Designing a minibinder against an AsnC family transcriptional regulator

The surface covered by the binder was largely helical, with a patch of alanine, valine and leucine side chains bordered by charged residues, mostly glutamates. It belonged to an AsnC family transcriptional regulator from Alphaproteobacteria. All structures and outcomes described here were computed, and none was measured in an experiment.

Target sequence: MLKDDLRRILLDRVRTANPATYKGLADHLGLKPPQTIHRVTEALETLMAEDAAAGRPLLAALCVSRLEPGLPARGFFVAAEALGLFSGAPDGPEASAFHARELQRALDFYRRPGPDAS

Starting design, an 82-residue minibinder: MLDRLERALERARRTGRDPNPERSYYAARMAYYIFDALVRAGAPPEEIRRGRELAERRARRFRDPDPVAARAFRRARARLGR

Predicted complex (target, then binder):
């Protein structure tokens, strides 16, 4: 499934501290027009629900816009708010602070030795 | 998490009184995705039941405004309907 492939890609990215862009993920997934970015965003939202349900940090925090200052798209913050993880404007200092914390939580949680640590 | 999702969905229920339609739209989509995620993760039965109720309330009210989320919801229901 598209979300399973996306999770695998983001796990590799988080382990190397290498954030991705929405276009970069679409390209890596081999997605073809139309609506490639939309399909990436939908898959990211599915991952957010999965991580939240399991109590894990959001891997979706590794996906950021190419625009300065390199934050996730608006939809990430609105979806995080719906999950009860974020409160604030999706384009303000609260969003920036939340993303920085969530990104660090993901780096700490997922960069642990994977199969050998189990 | 489910408590906050429920409150967001309650805000979204009122027709013509939604002060933030974007948040209401995302809350409705997330209810479907959360239910599917809870079922696939084998969450405790009480959490699955509550997640199902939230998602079903959304399905009755809005009649599937997002086909992808609605399909995830229907698959999760099918897994439970044995």
């Amino acid at each position: 499934m598209l979300k399973d492939d996306l999770r695998r890609i983001l796990l590799d990215r988080v382990r190397t501290a290498n954030p991705a862009t929405y276009k970069g993920l679409a390209d890596h997934l081999g997605l073809k027009p139309p609506q490639t970015i939309h399909r990436v965003t939908e898959a990211l939202e599915t991952l957010m629900a999965e991580d939240a349900a399991a109590g894990r940090p959001l891997l979706a925090a590794l996906c950021v816009s190419r625009l300065e200052p390199g934050l996730p798209a608006r939809g990430f913050f609105v979806a995080a708010e719906a999950l009860g993880l974020f409160s604030g404007a999706p384009d303000g200092p609260e969003a920036s602070a939340f993303h920085a914390r969530e990104l660090q939580r993901a780096l700490d949680f997922y960069r642990r030795p994977g199969p050998d640590a189990s | 998490m489910l408590d906050r999702l429920e409150r967001a969905l309650e805000r979204a229920r009122r027709t013509g009184r939604d002060p933030n339609p974007e948040r209401s739209y995302y809350a409705a989509r997330m209810a479907y995705y959360i239910f599917d995620a809870l079922v696939r993760a084998g969450a405790p039965p009480e959490e699955i039941r509550r997640g199902r109720e939230l998602a079903e309330r959304r399905a009755r009210r809005f009649r599937d405004p997002d086909p992808v989320a609605a399909r995830a919801f229907r698959r999760a229901r099918a897994r439970l309907g044995r």

The starting binder met the target mainly through its second helix. Binder residues Y26, M30 and I34 covered the nonpolar patch, which included target A49, V78, A79, A82 and L83. Around it, binder E22, R23, R29 and R40 formed salt bridges with target R74, E81, E45 and E50, respectively. Each variant was made by mutating the running best, initially this design, and was compared with it.

The variant A37→R/V68→I was predicted to bind worse. Binder A37 in helix 2 had rested against target E50, and V68 in helix 4 against target E42. An arginine beside a glutamate might seem attractive, but it needs far more room than alanine. The variant could not be placed reliably on the target, and the effects of its two mutations could not be separated.

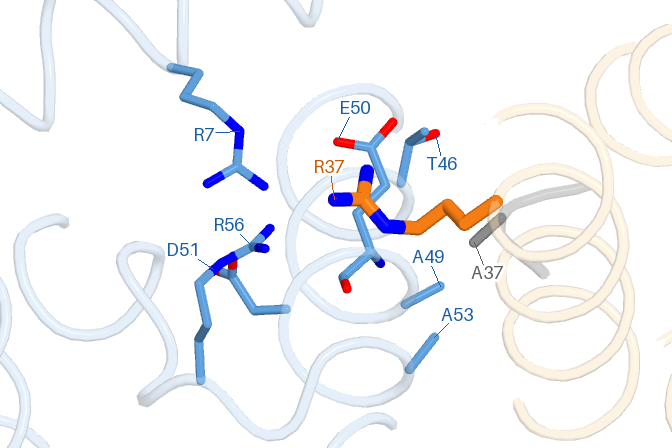
A37→R is shown near target A49, E50 and A53, with the variant laid onto the earlier pose, the old side chain gray, the new one orange and target residues blue. Dashes in these pictures mark polar contacts in a single prediction; some don't hold up in repeat predictions, and the text doesn't count them.

For E22→G/A27→L, both in helix 2, the predicted effect was negative. Binder E22 had paired with target R74, while A27 had only grazed target A82. No dependable binding arrangement emerged. Glycine removes the charge and tends to destabilize helices, and leucine adds bulk, so either mutation could have been responsible.

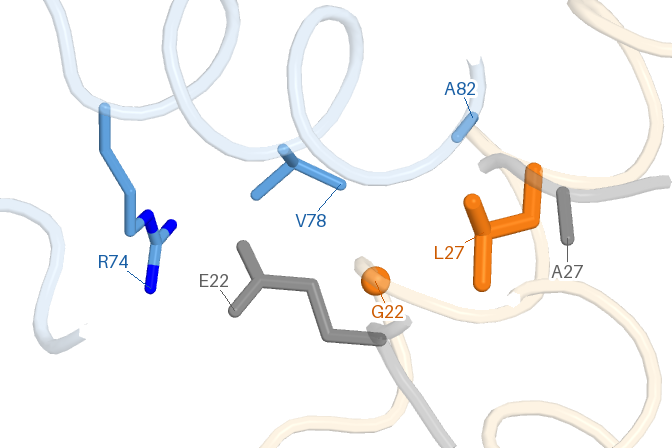
E22→G/A27→L is shown with target R74, V78 and A82.

With R23→Y, in helix 2, the design was predicted to bind far better. The arginine had formed a salt bridge with target E81, whereas the tyrosine lay against target E81 and A82. Elsewhere, binder R17 took up a salt bridge with target E81, Y33 reached target A49 as M30 left it, and I34 reached target A53. The aromatic ring probably covered this edge of the patch better, while the glutamate still had a charged partner. This variant became the running best.

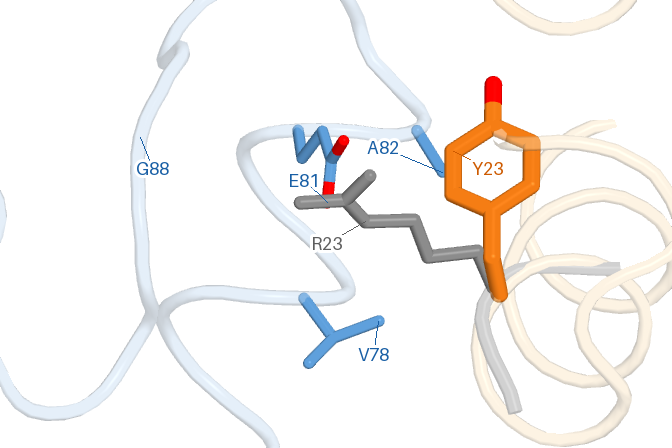
R23→Y is shown with target V78, E81 and A82.

The helix 2 pair Y33→M/A37→R was predicted to be very damaging. Binder Y33 had lain across target E45, T46 and A49, with A37 against target E50, and the variant had no trustworthy placement. Both variants containing A37→R thus fared poorly, although neither tested it alone.

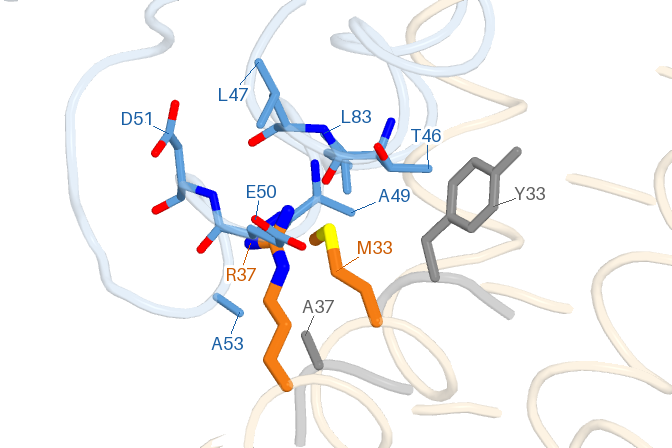
Y33→M/A37→R is laid onto the earlier pose, near target T46, A49, E50 and A53.

M30→Q, in the middle of helix 2, was predicted to be tolerated, leaving binding about the same. Glutamine kept the methionine's contacts with target A79, A82 and L83, and replaced its packing against target E45 with a hydrogen bond to that residue's backbone. The two side chains are similar in length, and the hydrogen bond may have offset the cost of putting an amide on a nonpolar surface. The running best kept M30.

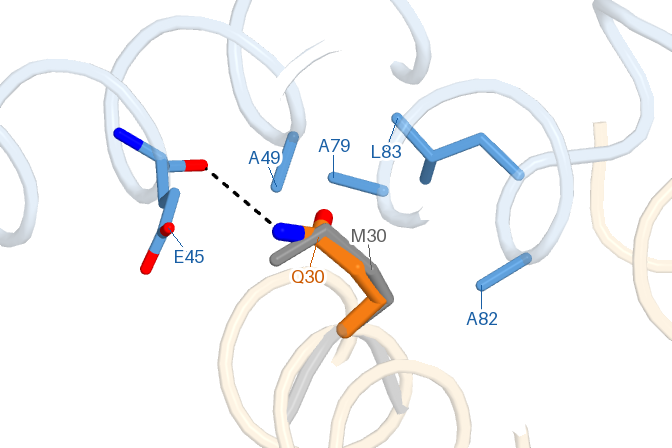
M30→Q is shown among target E45, A79, A82 and L83.

R4→V, in helix 1, had a strongly negative predicted effect. In the running best, the arginine had leaned on the target loop residues G84 and L85. With valine, the binder's position on the target became uncertain. Valine is short and branches next to the backbone, so it may have both failed to reach the loop and suited the helix less well.

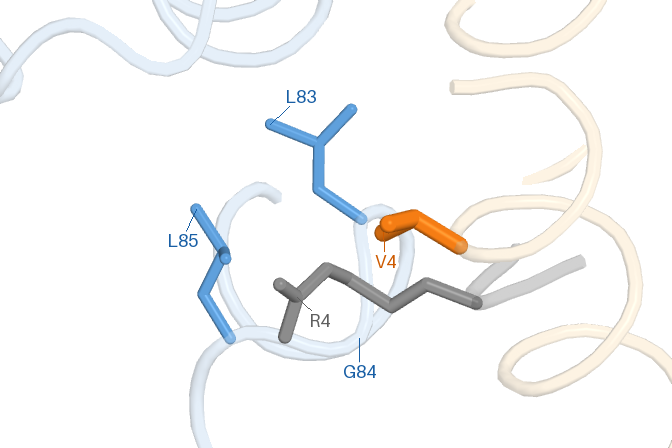
R4→V is shown beside target L83, G84 and L85.

I34→L/D66→G was predicted to be highly advantageous. In helix 2, isoleucine had touched target A49, A53 and L83, and leucine retained A53 and L83 as the binder shifted on the target. Binder Y23 gained contact with target V78, L38 with target A53, and R40 added packing against target E50. Meanwhile, binder M1 left target A52 and A53, and R4 left target G84. Binder position 66, in a loop, had no persistent target contact before or after.

Leucine branches farther from the backbone than isoleucine, which may have let the helix settle more favorably, but the glycine could also have helped by relaxing its loop. Neither mutation was tested alone, and both were carried forward in the new running best.

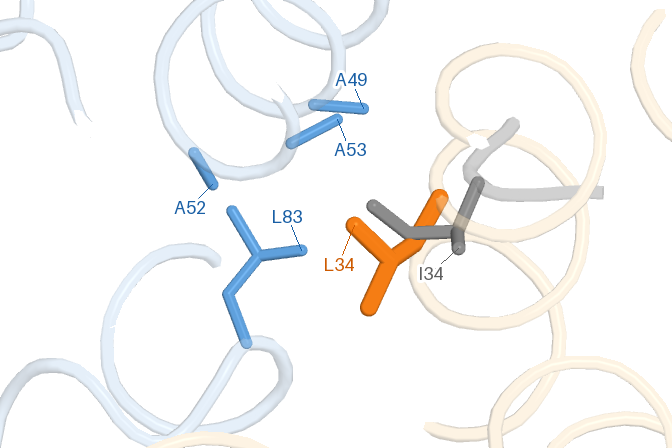
I34→L is shown with target A49, A52, A53 and L83.

The helix 1 variant R4→N/R11→H was predicted to bind much worse. After the shift, binder R4 had formed a salt bridge with target E102, despite lying near the like charge of target R105. Binder R11 had rested on target G84 and hydrogen-bonded to its backbone. The asparagine only brushed target G84, and the histidine made no lasting contact. The shorter side chains apparently could not span the gap, though their shares of the loss remained unknown.

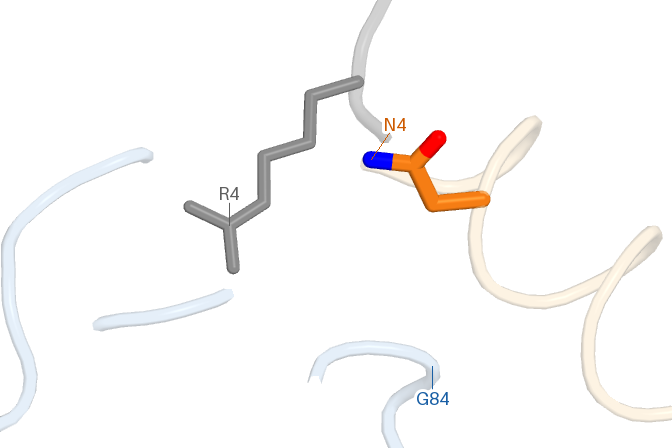
R4→N is shown near target G84, with the old binder laid onto the new pose.

For A37→P, the predicted effect was strongly negative. The alanine had fitted against target A49 and E50, and no convincing complex was obtained with proline. Proline lacks the backbone amide hydrogen that a helix uses for bonding, so it probably distorted this part of helix 2.

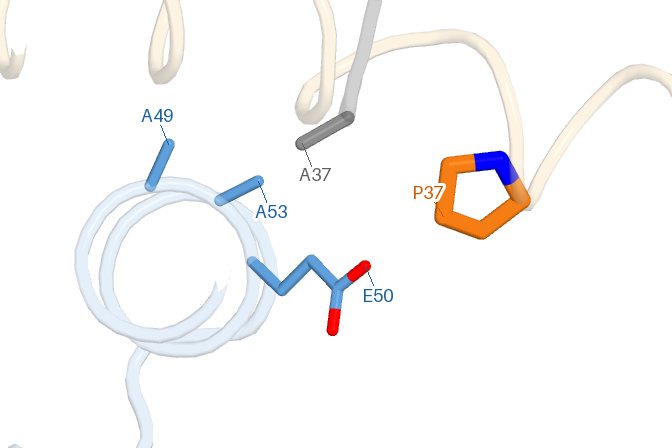
A37→P is laid onto the earlier pose, beside target A49, E50 and A53.

R58→Y, in helix 3, was predicted to be severely damaging. The arginine had hydrogen-bonded to the backbone of target A82, whereas tyrosine found no stable partner on the target. Binder L38 and R40 also lost their packing against target A53 and E50, while binder M1, R4 and L5 gained contacts with target A52, G84 and A82, respectively. The long arginine may have helped hold the binder in a favorable orientation.

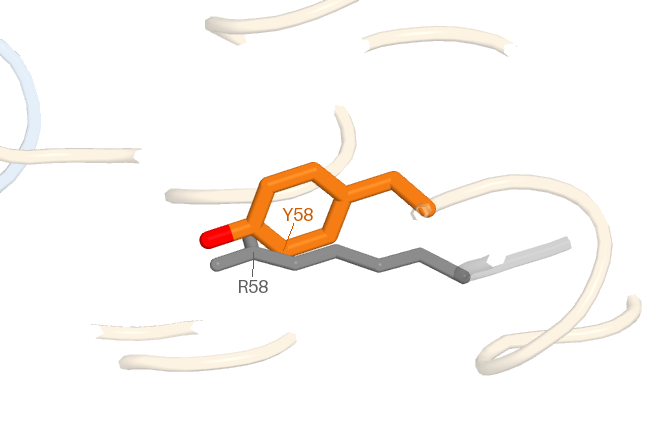
R58→Y is shown with the old binder laid onto the new pose and no target residue near enough to draw.

With L34→M/L38→Y, both in helix 2, the design was predicted to bind far worse. Both leucines had contacted target A53, and L34 also target L83. The variant could not be positioned with any certainty. A bulky ring may have crowded this close contact, or the flexible methionine may have fitted less well.

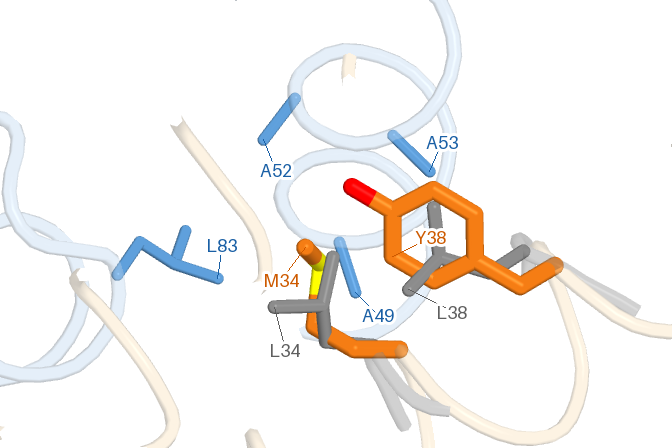
L34→M/L38→Y is shown with target A49, A52, A53 and L83.

Y33→N had a large negative predicted effect. The tyrosine in helix 2 had covered target E45 and T46, but asparagine merely skimmed target E45 and A49. Farther along the helix, binder E22 lost its salt bridge with target R74 and its contact with target V78, and Y23 lost target A82. This suggested that the ring helped seat the helix as a whole.

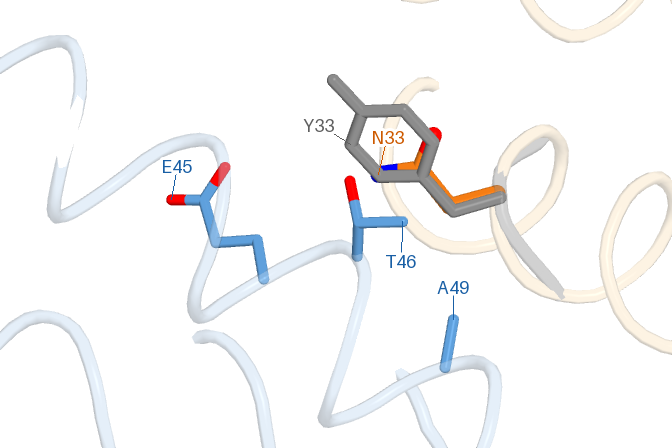
Y33→N is shown with target E45, T46 and A49.

The variant L34→V was predicted to bind much worse. Valine touched target A49 instead of A53 and L83. Binder Y23 lost target V78 and L38 lost target A53, while M1 moved onto target A52, A53 and L83. Much of the earlier rearrangement was thus reversed even with G66 present. Since valine and isoleucine both branch at the beta carbon, leucine's shape seemed to matter beyond its being hydrophobic.

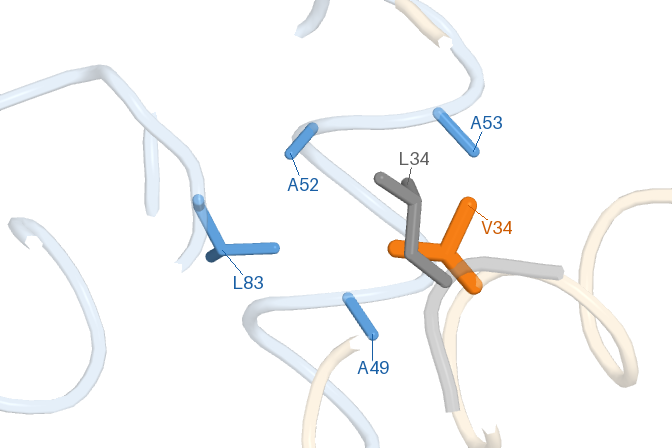
L34→V is shown with target A49, A52, A53 and L83.

Y33→K was predicted to be very damaging. Lysine still lay against target E45 and made a hydrogen bond to target T46, yet binder E22 and Y23 both lost target V78, and Y23 also lost target A82. As with asparagine, contacts suffered some distance away. A positive charge suited to the acidic surroundings apparently could not replace the broad ring.

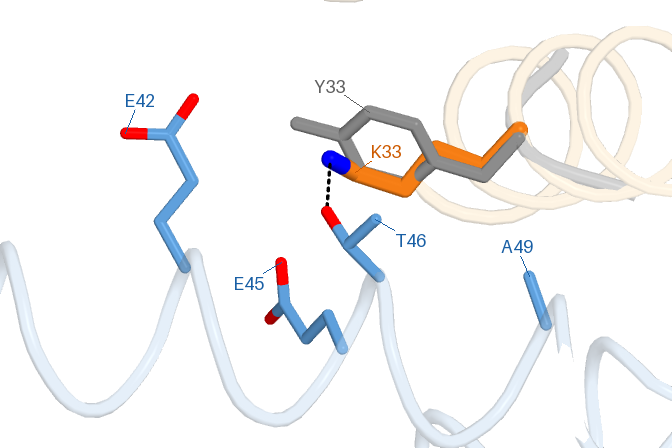
Y33→K is shown with target E42, E45, T46 and A49.

The predicted effect of R29→Y, in helix 2, was strongly negative. The arginine had formed salt bridges with target E42 and E45, and the variant had no reliable bound arrangement. The same substitution had helped at binder position 23, next to nonpolar residues, but here the partners were glutamates alone, and the charge was probably needed.

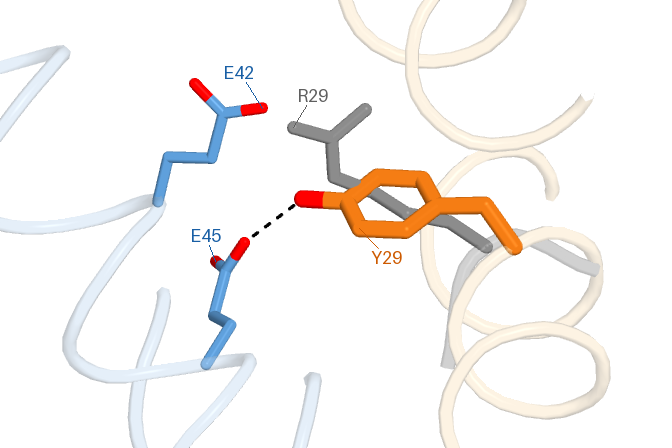
R29→Y is shown with target E42 and E45.

Y23→K/P44→S was predicted to bind far worse. The tyrosine had spread over target V78, E81 and A82, whereas lysine offered only a salt bridge with target E81, much like the original arginine. Binder R58 lost its hydrogen bond to target A82, although M30 gained target A49. Binder position 44, in a loop, had no consistent target contact in either form. Loss of the ring was the likelier cause, but an effect of the loop mutation could not be excluded.

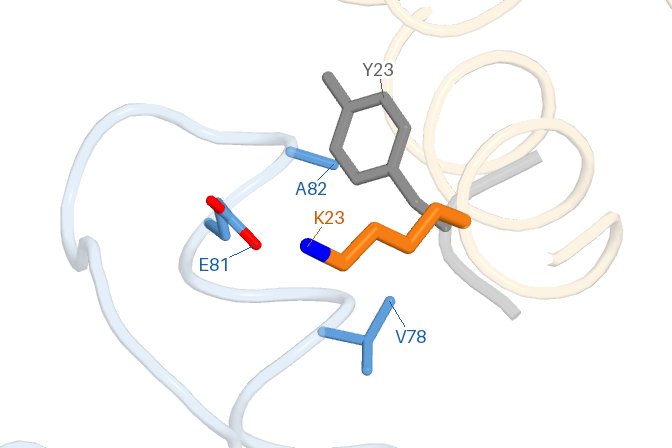
Y23→K is shown with target V78, E81 and A82.

The best design overall carried R23→Y/I34→L/D66→G. It was predicted to bind far better than the starting design, with a confidently modelled interface.

Final sequence: MLDRLERALERARRTGRDPNPEYSYYAARMAYYLFDALVRAGAPPEEIRRGRELAERRARRFRDPGPVAARAFRRARARLGR

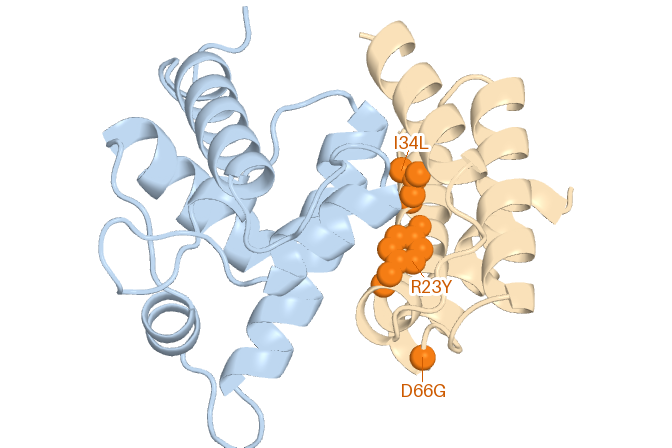
The whole final complex is shown with the target pale blue, the binder pale orange and the side chains that differ from the start as orange spheres.

Taken together, the predictions favored a binder whose second helix lay closely along the target's nonpolar patch. They favored tyrosine at binder position 23 over target V78, E81 and A82, tyrosine at 33 over target E45 and T46, and leucine at 34 against target A53 and L83. Binder position 30 accepted either methionine or glutamine. A small alanine at binder position 37 and leucine at 38 completed this face, along with Y26, which was never varied.

Around that core, the predictions favored keeping long arginines: binder R29 for target E42 and E45, R58 for the backbone of target A82, and R4, perhaps with R11, reaching from helix 1. They argued against proline at binder position 37, valine at 4 or 34, tyrosine at 29 or 58, and charged or small polar residues in place of the rings at 23 and 33.